The target was an ABM domain-containing protein from Acetobacteraceae.

Target sequence: MYVVIRRYAAGAKAEEVARRVGEGLVPVLRDLPGFRAYYAFVGEDGRPVSVSIVTSRSTALAANERAREWVVANMADLVPDPPEVVMGTMLVDAATFGEEAAEKEQDGHSPAPWADSGI

Starting antibody Fv, numbered sequentially along each chain: VH: QVQLQQSGAELARPGASVKLSCKASGYTFTDYFMNWVKQRTGQGLEWIGEIVPSNGRTYYNEKFKGKATLTADKSSSTAYMQLSSLTSEDSAVYFCTRSSSINSSEFDGFRYWGQGTLVTVSA VL: QAVVTQESALTTSPGETVTLTCRSSTGDDDNWNSANWVQEKPDHLFTGLIGGTDNRLPGVPARFSGSLIGDKAALTITGAQTEDEAIYFCALRYWLGYVFGGGTKLTVL

The predicted pose of the binder on its target:
């Protein structure tokens, strides 16, 4: 498993960027062999961040290429600068989404909240 | 079958302009970047620039800014490159080549090339 | 502008494994994210081999593979054949645009 984090410069129109990414870019990434997950959020510093989880380093490079090609072609006016990119082998995988949250929810506790962000 | 058919050889005088064409067939023209590449005799390849045919967005190698102008006509699936203010340094074979897909996860590269257009600039 | 460096020439023999390399050799701001490999045979016959660093394009023989070795992109021909004698260019994809290497002349004797 391999992780890619892309952190973009702060900018306006995060909701519009989120919508266009969700409609146009995410389907492209989802079709990559070895795609596992995609997360996006706006950091507290106002910078958009995306996280891709894939099966290999080669798929991570493909994901970066797909994101670059799509952004350059479709939204350079909204995302004019390249992201800072951090990549690495996943050393810890401890996701609790859904399965563990559903089990804990049987005790009357709220499910784990997370923001829907479209970067 | 993907094909990139380029226009015929050009002979021009210094200071003139020429406009080369690259007609694409066998794929959805607007789904891929189109690129132009220069090769002088006995020399390597130089990337000139890229165009997004669906919206006309371009990006150029700095060396070719002001020299090359890329356009595309979606209705005819044809990419164009105009070379202006020609000099003997512009004498070369020019290729169009398809690169990255924009709206799919297909692996890409420079798989398909036009046959090349010879441009000769002579005093 | 970045400069992309390849070996100028390599010689191999049929059946041997040979590796060609491609490196961005200038500038500390070299932030390319994929490599492409193109074969040129006589009469300006260009064929793409590898895209996205390690993805063999359709119809390309299985003996061709792409990889990263340290800070370099690499094209490996496992079991070279006489028809593999050609010039091989790499093209590195930067945030915007491409830079081609100078090409490697591969001789198969």
């Amino acid at each position: 498993m391999y992780v890619v984090i892309r952190r973009y410069a702060a900018g306006a129109k995060a909701e519009e960027v989120a919508r266009r990414v969700g409609e146009g870019l995410v389907p492209v990434l989802r079709d990559l062999p070895g795609f596992r997950a995609y997360y996006a959020f706006v950091g507290e510093d106002g910078r958009p961040v995306s996280v891709s989880i894939v099966t290999s380093r080669s798929t991570a490079l493909a994901a970066n290429e797909r994101a670059r090609e799509w952004v350059v072609a479709n939204m350079a006016d909204l995302v004019p600068d390249p992201p800072e990119v951090v990549m690495g082998t996943m050393l810890v995988d401890a996701a609790t989404f859904g399965e563990e949250a559903a089990e804990k929810e049987q005790d009357g506790h709220s499910p784990a909240p997370w923001a829907d962000s479209g970067i | 079958q993907v094909q990139l058919q380029q226009s015929g050889a050009e002979l021009a005088r210094p200071g003139a302009s020429v406009k080369l064409s690259c007609k694409a067939s066998g794929y959805t023209f607007t789904d891929y970047f189109m690129n132009w590449v220069k090769q002088r005799t006995g020399q390597g390849l130089e990337w000139i620039g890229e165009i997004v045919p669906s919206n006309g967005r371009t990006y150029y190698n700095e060396k070719f800014k002001g020299k090359a102008t890329l356009t595309a006509d979606k209705s005819s699936s044809t990419a164009y490159m105009q070379l202006s203010s020609l000099t003997s340094e512009d004498s070369a074979v020019y290729f169009c080549t398809r690169s990255s897909s924009i709206n799919s996860s297909e692996f890409d590269g420079f798989r398909y090339w036009g046959q090349g257009t010879l441009v000769t600039v002579s005093a | 502008q970045a400069v992309v460096t390849q070996e100028s020439a390599l010689t191999t023999s049929p059946g041997e494994t040979v590796t060609l390399t491609c490196r961005s050799s200038t500038g500390d701001d070299d932030n390319w994210n994929s490599a492409n490999w193109v074969q040129e045979k006589p009469d300006h016959l260009f064929t793409g081999l590898i895209g996205g660093t390690d993805n063999r394009l359709p119809g390309v023989p299985a003996r061709f593979s792409g990889s990263l070795i340290g800070d370099k992109a690499a094209l490996t021909i496992t079991g070279a054949q006489t028809e593999d004698e050609a010039i091989y260019f790499c093209a590195l994809r930067y945030w915007l645009g491409y830079v081609f290497g100078g090409g490697t002349k591969l001789t198969v004797l």

All structures and binding effects described here were predicted by computation, not measured.

## Variant 1

Heavy-chain Ser100Glu + Asp108Lys came with light-chain Tyr94Trp. Ser100 had rested against target Glu69, Asp108 had grazed target Glu65, and the Tyr94 backbone had hydrogen-bonded to target Arg68. There was reason to expect weaker binding. Glu100 formed a salt bridge with target Arg66 but sat near target Glu65, where repulsion may have offset the gain. Neither Lys108 nor Trp94 kept a steady contact.

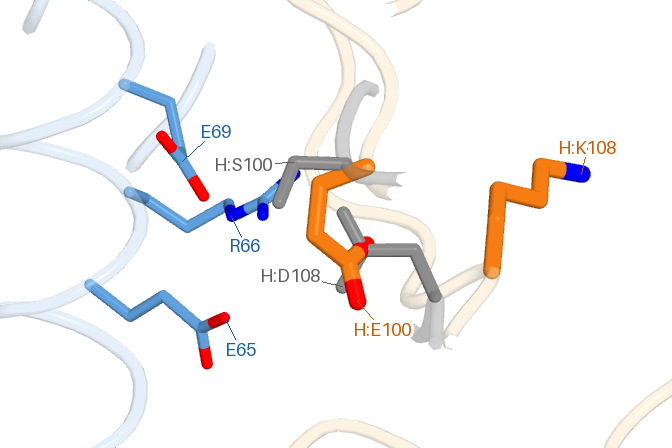
Heavy-chain Ser100Glu + Asp108Lys near target Glu65, Arg66 and Glu69, with old side chains gray, new ones orange and target residues blue. Only one of the repeated predictions is pictured each time, with dashes for its possible hydrogen bonds; the description keeps to bonds found in a majority of the models.

## Variant 2

Heavy-chain Arg57Ile + Ser100Gln + Ser104Leu replaced light contacts from Arg57 to target Val72, Ala73 and Ala76 and from Ser104 to target Val28 and Arg66, along with Ser100's packing on target Glu69. The variant was predicted to bind far worse. It could not be placed reliably on the target, leaving the cause unclear.

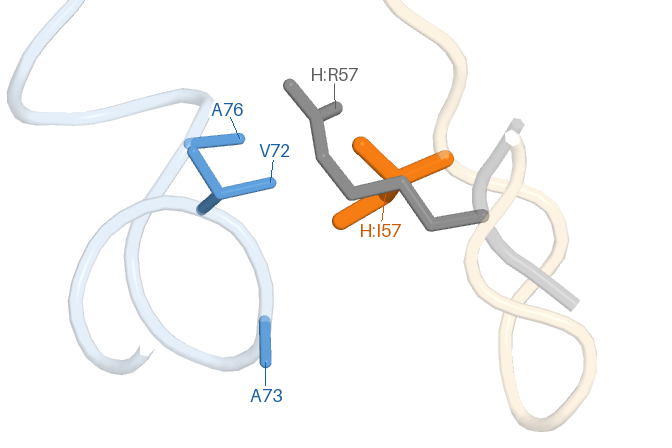
Heavy-chain Arg57Ile near target Val72, Ala73 and Ala76.

## Variant 3

Heavy-chain Asn55Lys was combined with light-chain Asp54Glu + Leu96Lys. Asn55 had hydrogen-bonded to the target Ala73 backbone and Asp54 to target Ser58, while Leu96 had leaned on target Val72. This variant was the stronger predicted binder and became the parent.

Glu54 kept the bond to Ser58 and added packing, but both lysines made only slight contact. The gain may have come from elsewhere, since heavy-chain Glu50 now paired with target Arg68 and heavy-chain Ser100 hydrogen-bonded to target Glu69.

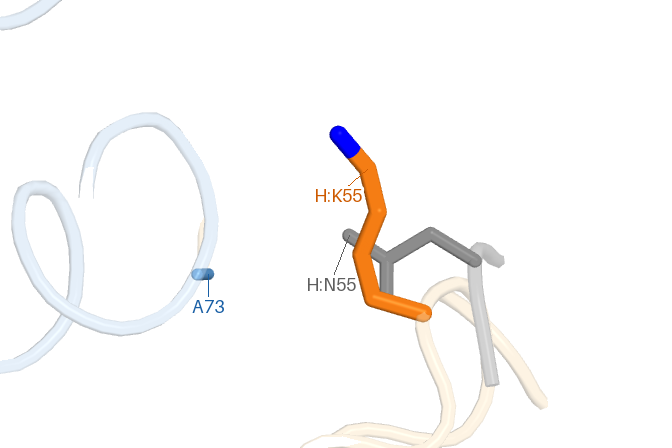
Heavy-chain Asn55Lys beside target Ala73.

## Variant 4

Heavy-chain Val52Trp + Ile102Asp + Phe107Leu came with light-chain Arg93Ala. Val52 and Ile102 had touched target Ala73, and Phe107 target Leu32 and Ala62. Arg93 had formed a salt bridge with target Glu69 while lying near the like-charged target Arg68. There was reason to expect much weaker binding. No dependable pose emerged, though a bulky ring and a charge plausibly suited the small, nonpolar Ala73 poorly.

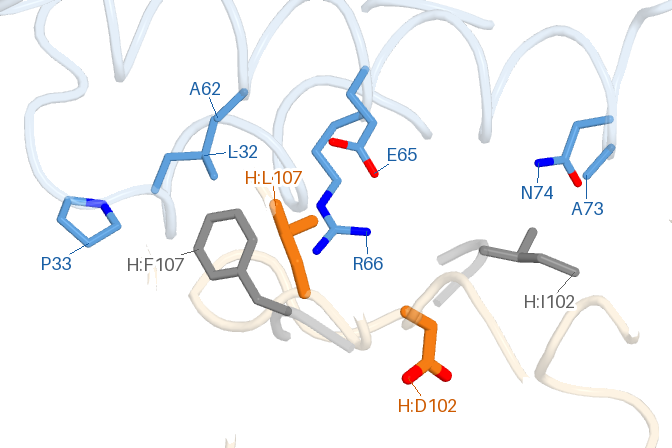
Heavy-chain Ile102Asp + Phe107Leu laid onto the parent's pose, near target Leu32, Ala62 and Ala73.

## Variant 5

Heavy-chain Ser101Arg + Ile102Arg + Phe107Arg came with light-chain Ser34Thr. The Ser101 backbone had hydrogen-bonded to target Arg66, Ile102 and Phe107 had covered target Ala73, Leu32 and Ala62, and Ser34 had touched target Leu61 and hydrogen-bonded to target Glu65. Predicted binding was far worse, and the pose was again uncertain. Three long cations may have been hard to accommodate among nonpolar residues and beside Arg66.

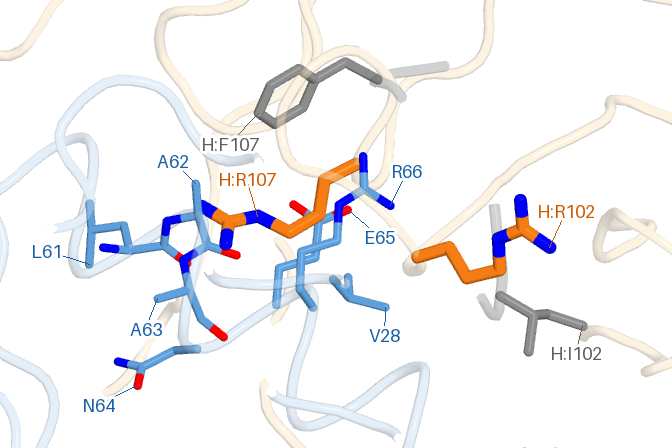
Heavy-chain Phe107Arg + Ile102Arg laid onto the parent's pose, near target Val28, Ala62 and Arg66.

## Variant 6

Heavy-chain Val52Ile + Ile102Ala + Phe107Leu and light-chain Arg93Thr revisited the positions of variant 4, which contacted target Ala73, Leu32, Ala62, Glu65, Arg68 and Glu69. The variant was computed to be the stronger binder and replaced the parent.

The pose shifted. Ile52 stayed on target Ala73, Ala102 settled against target Val28, Glu69 and Trp70, and Leu107 lay along target Ala62, Glu65 and Arg66. Thr93 packed on target Arg68, giving up the salt bridge but also the repulsion. Smaller side chains probably let CDR-H3 seat more closely against this helix. Phe107Leu had also been in variant 4, so it was not sufficient alone.

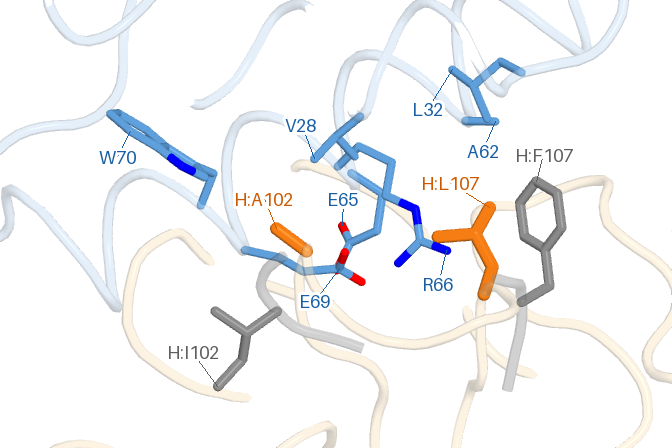
Heavy-chain Phe107Leu + Ile102Ala among target Val28, Ala62, Glu65, Arg66, Glu69 and Trp70.

## Variant 7

Heavy-chain Leu107Gln came with light-chain Asn33Tyr + Trp95Asp + Lys96Trp. Leu107 had covered target Ala62, Glu65 and Arg66, Asn33 had hydrogen-bonded to target Asn64 and Glu65, and Lys96 had touched target Pro80. Trp95 had nestled among target Tyr8, Arg68, Val71, Asp81, Pro82 and Pro83. There was reason to expect far weaker binding.

In a shifted pose, Asp95 gained a salt bridge to target Arg6 but packed only on Pro83. Tyr33 packed without hydrogen bonds, and Gln107 and Trp96 made little contact. One ion pair probably could not repay so much lost nonpolar surface.

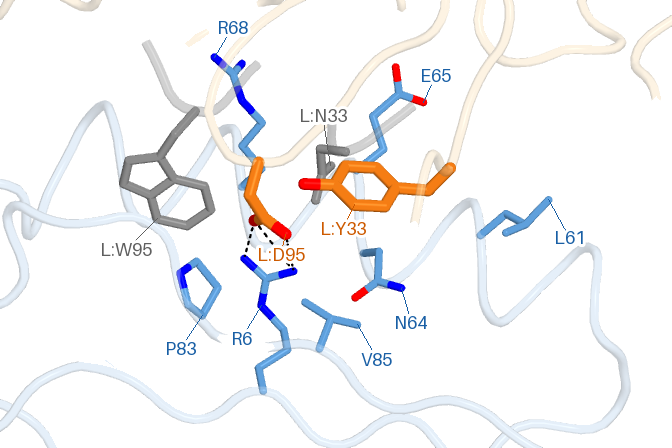
Light-chain Trp95Asp + Asn33Tyr near target Arg6, Asn64, Glu65, Arg68 and Pro83.

## Variant 8

Heavy-chain Arg57Ile + Ser101Ala came with light-chain Tyr94Leu. Arg57 had touched target Ala76 and paired with target Asp77, the Ser101 backbone had bonded to target Arg66, and Tyr94 had brushed target Arg68. The variant was predicted to bind about as well, and the parent was kept.

Ala101 preserved the backbone bond, which needs no hydroxyl, and Leu94 stayed marginal. Ile57 lost the salt bridge, perhaps offset by new hydrogen bonds from heavy-chain Lys55 to target Ala73 and Asn74.

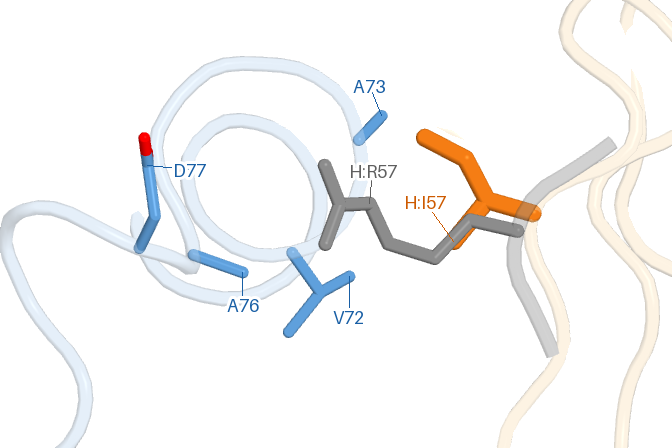
Heavy-chain Arg57Ile near target Val72, Ala73, Ala76 and Asp77.

## Variant 9

Heavy-chain Ala102Ile came with light-chain Asn31Gln + Asn33Leu. Ala102 had sat against target Val28, Glu69 and Trp70, Asn33 had bonded to target Asn64 and Glu65, and Asn31 had lacked a steady partner. This variant was much the weaker binder in the prediction.

Ile102 moved out to target Ala73, suggesting that it was too large for alanine's niche, and heavy-chain Ser104 lost its bond to target Arg66. Leu33 kept only packing, and Gln31 grazed target Val85.

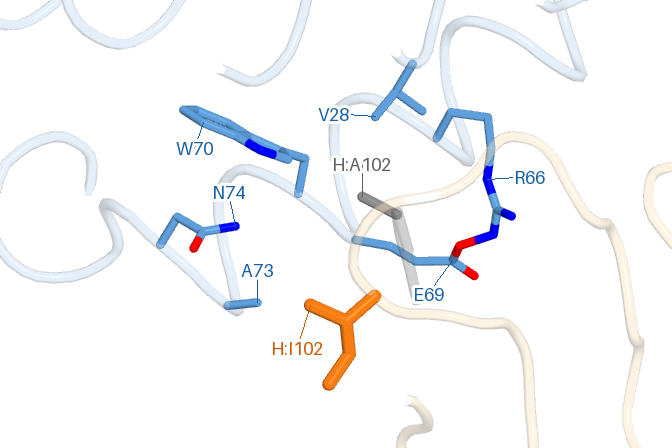
Heavy-chain Ala102Ile near target Val28, Glu69, Trp70 and Ala73.

## Variant 10

Heavy-chain Phe33Leu + Ala102Met came with light-chain Lys96Phe. Phe33 had spanned target Glu69, Val72 and Ala73, Ala102 had occupied the niche by target Trp70, and Lys96 had touched target Pro80. There was reason to expect weaker binding.

Leu33 lost steady contact, and Met102, like isoleucine, ended up on target Ala73. Phe96 added packing on target Val72 and Ala76, apparently too little to compensate.

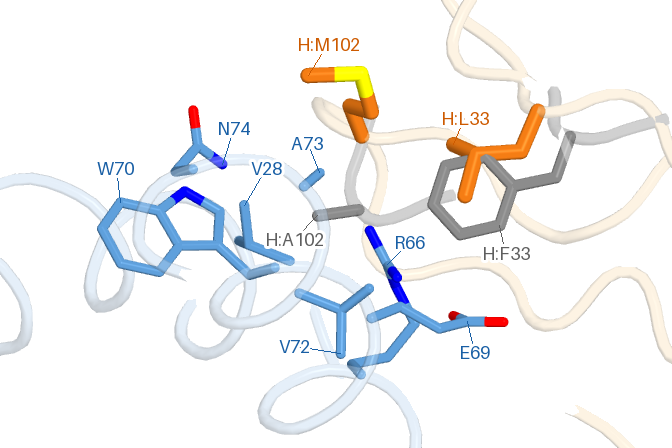
Heavy-chain Ala102Met + Phe33Leu near target Val28, Glu69, Trp70, Val72 and Ala73.

## Variant 11

Heavy-chain Ser101Ala came with light-chain Asn33Met + Gly52Ile. The Ser101 backbone had bonded to target Arg66 and Asn33 to target Asn64 and Glu65, while Gly52 had scarcely reached target Leu61. The variant was predicted to bind better and became the parent.

Ile52 packed on target Leu61, Ala62 and Glu65, Met33 traded the hydrogen bonds for packing on target Arg68, and Ala101 kept its backbone bond. Filling the space beside glycine with a hydrophobic side chain was the likeliest benefit, although it was not tested alone.

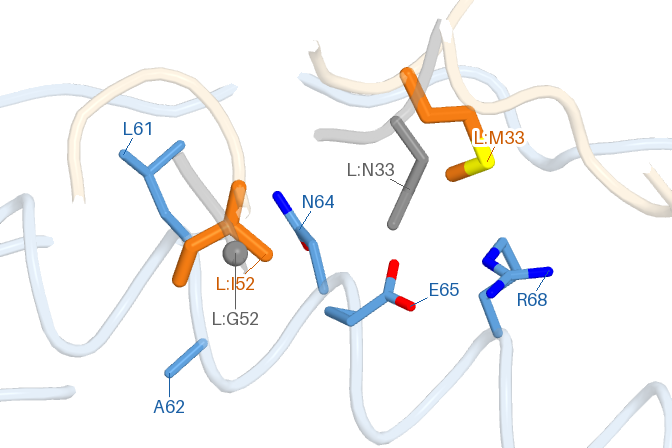
Light-chain Asn33Met + Gly52Ile near target Leu61, Ala62, Asn64, Glu65 and Arg68.

## Variant 12

Heavy-chain Ile52Val + Glu106Thr came with light-chain Ile52Gly + Glu54Asp. Heavy-chain Ile52 had covered target Val72 and Ala73, and Glu106 had grazed target Arg66. Light-chain Ile52 had covered target Leu61, Ala62 and Glu65, and Glu54 had paired with target Arg57. This variant was by far the weaker predicted binder.

Val52 kept only Ala73, Gly52 barely reached Glu65, and Asp54 bonded to target Ser58 instead. The shorter side chains seemed to give up more than Thr106 gained through a backbone bond to Arg66.

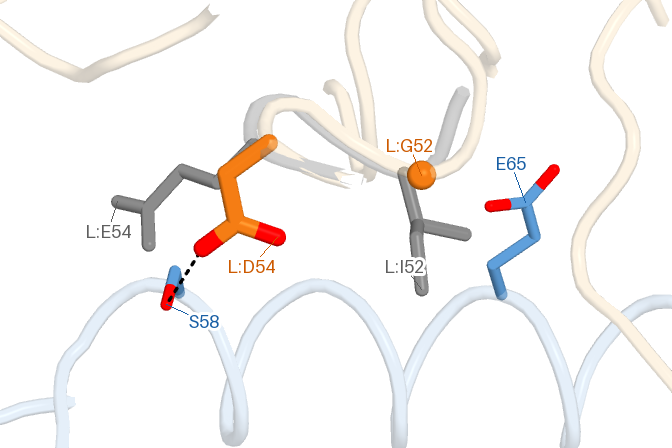
Light-chain Ile52Gly + Glu54Asp near target Ser58 and Glu65, with the parent laid onto the new pose.

## Variant 13

Heavy-chain Ile52Tyr + Ala102Lys + Leu107Val came with light-chain Tyr98Val. The three heavy-chain residues had packed along the target helix from Ala62 to Ala73, and Tyr98 had hydrogen-bonded to target Arg68. There was reason to expect much weaker binding.

The pose moved, leaving Tyr52 on Ala73 alone, Lys102 and Val107 with glancing contacts, and Val98 with none that lasted. Lysine was probably too long for the niche, and valine too short to stand in for leucine.

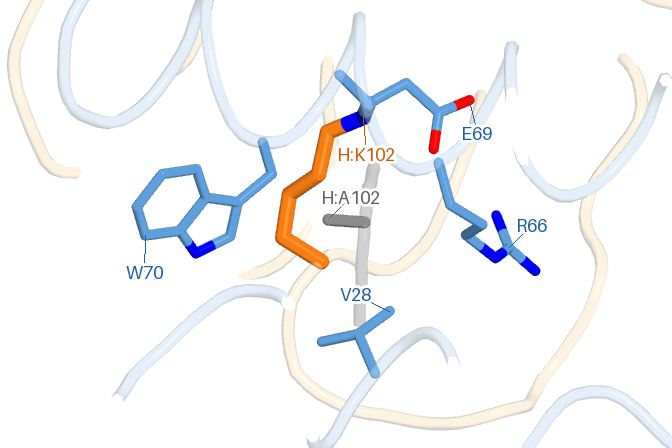
Heavy-chain Ala102Lys near target Val28, Arg66, Glu69 and Trp70.

## Variant 14

Heavy-chain Ser105Gly came with light-chain Ile52Tyr + Glu54Tyr + Tyr98Leu. Ser105 had brushed target Arg66, Ile52 and Glu54 had both packed on target Leu61, Glu54 had paired with target Arg57, and Tyr98 had bonded to target Arg68. The variant was modelled as binding far worse.

Tyr52 hydrogen-bonded to target Arg66 and Glu69 but left Leu61, possibly competing with CDR-H3, whose Ser100 and Ala102 lost bonds to those same residues. Tyr54 merely packed on target Ser58, and Gly105 and Leu98 had no steady contact.

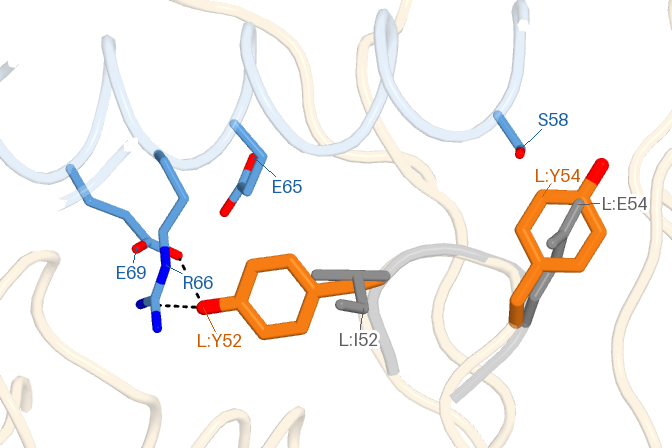
Light-chain Ile52Tyr + Glu54Tyr near target Ser58, Glu65, Arg66 and Glu69, with the parent laid onto the new pose.

## Variant 15

Heavy-chain Arg57Gly + Tyr59Trp + Ala102Phe came with light-chain Glu54Lys. Arg57 and Tyr59 had hydrogen-bonded to the target backbone at Ala73 and Val72, respectively. Ala102 had filled its niche, and Glu54 had paired with target Arg57. This variant was computed to be much the weaker binder.

The pose shifted and both backbone bonds disappeared, although Trp59 packed on target Val72 and Pro82. Phe102 moved to target Ala73, and Lys54 lost the salt bridge. Excess bulk and the reversed charge probably both contributed.

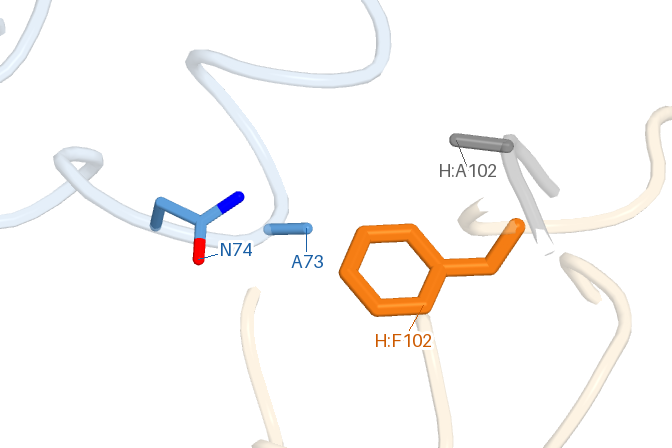
Heavy-chain Ala102Phe near target Ala73 and Asn74, with the parent laid onto the new pose.

## Variant 16

Heavy-chain Arg57Ala + Leu107Lys came with light-chain Trp95Tyr. Arg57 had bonded to the target Ala73 backbone, Leu107 had covered target Ala62, Glu65 and Arg66, and Trp95 had lain between target Tyr8, Arg68, Val71 and the Val79–Pro83 loop. There was reason to expect far weaker binding.

Tyr95 kept most of tryptophan's contacts, though not Tyr8. Ala57 lost contact, Lys107 only grazed Arg66, and neighbouring CDR-H3 contacts fell away, making the loss of leucine a plausible cause.

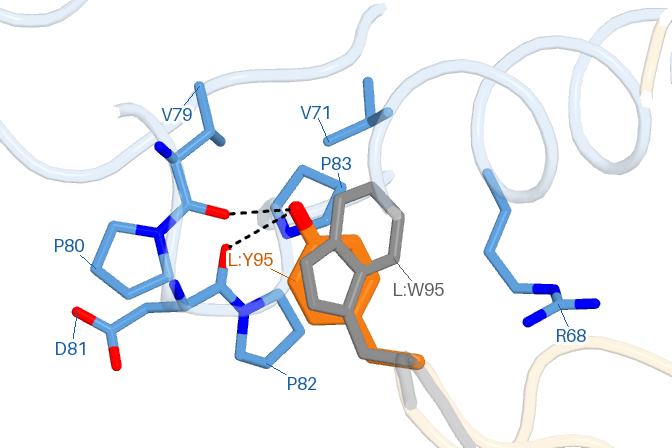
Light-chain Trp95Tyr among target Arg68, Val71 and Val79 to Pro83.

## What the predictions favored

Variant 11 was the best design, carrying the replacements of variants 3, 6 and 11. It had a confidently modelled interface and was predicted to bind far better than the starting antibody.

Final sequence: VH: QVQLQQSGAELARPGASVKLSCKASGYTFTDYFMNWVKQRTGQGLEWIGEIIPSKGRTYYNEKFKGKATLTADKSSSTAYMQLSSLTSEDSAVYFCTRSSAANSSELDGFRYWGQGTLVTVSA VL: QAVVTQESALTTSPGETVTLTCRSSTGDDDNWMSANWVQEKPDHLFTGLIGITENRLPGVPARFSGSLIGDKAALTITGAQTEDEAIYFCALTYWKGYVFGGGTKLTVL

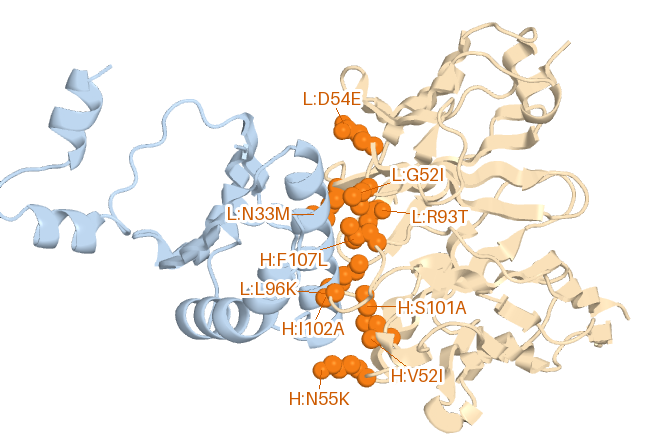
The final complex, with the target pale blue, the binder pale orange and side chains that differ from the start as orange spheres.

The predictions favored closely fitted nonpolar side chains along the target helix from Leu61 to Ala73, although replacements were always tested in groups. On the heavy chain, this meant a small alanine at 102 against target Val28, Glu69 and Trp70, leucine at 107 over target Ala62, and Phe33 and Ile52 over target Val72 and Ala73. On the light chain, it meant isoleucine at 52 on target Leu61 and a large aromatic, preferably Trp95, against the target's proline-rich loop.

The favored polar contacts joined light-chain Glu54 to target Arg57, light-chain Tyr98 to target Arg68, heavy-chain Tyr59 to the target Val72 backbone, and CDR-H3 to target Arg66 and Glu69. The predictions argued against bulk or charge at heavy-chain 102, polar or shorter residues at heavy-chain 107, aromatics at position 52 of either chain, and trading broad packing for a single salt bridge.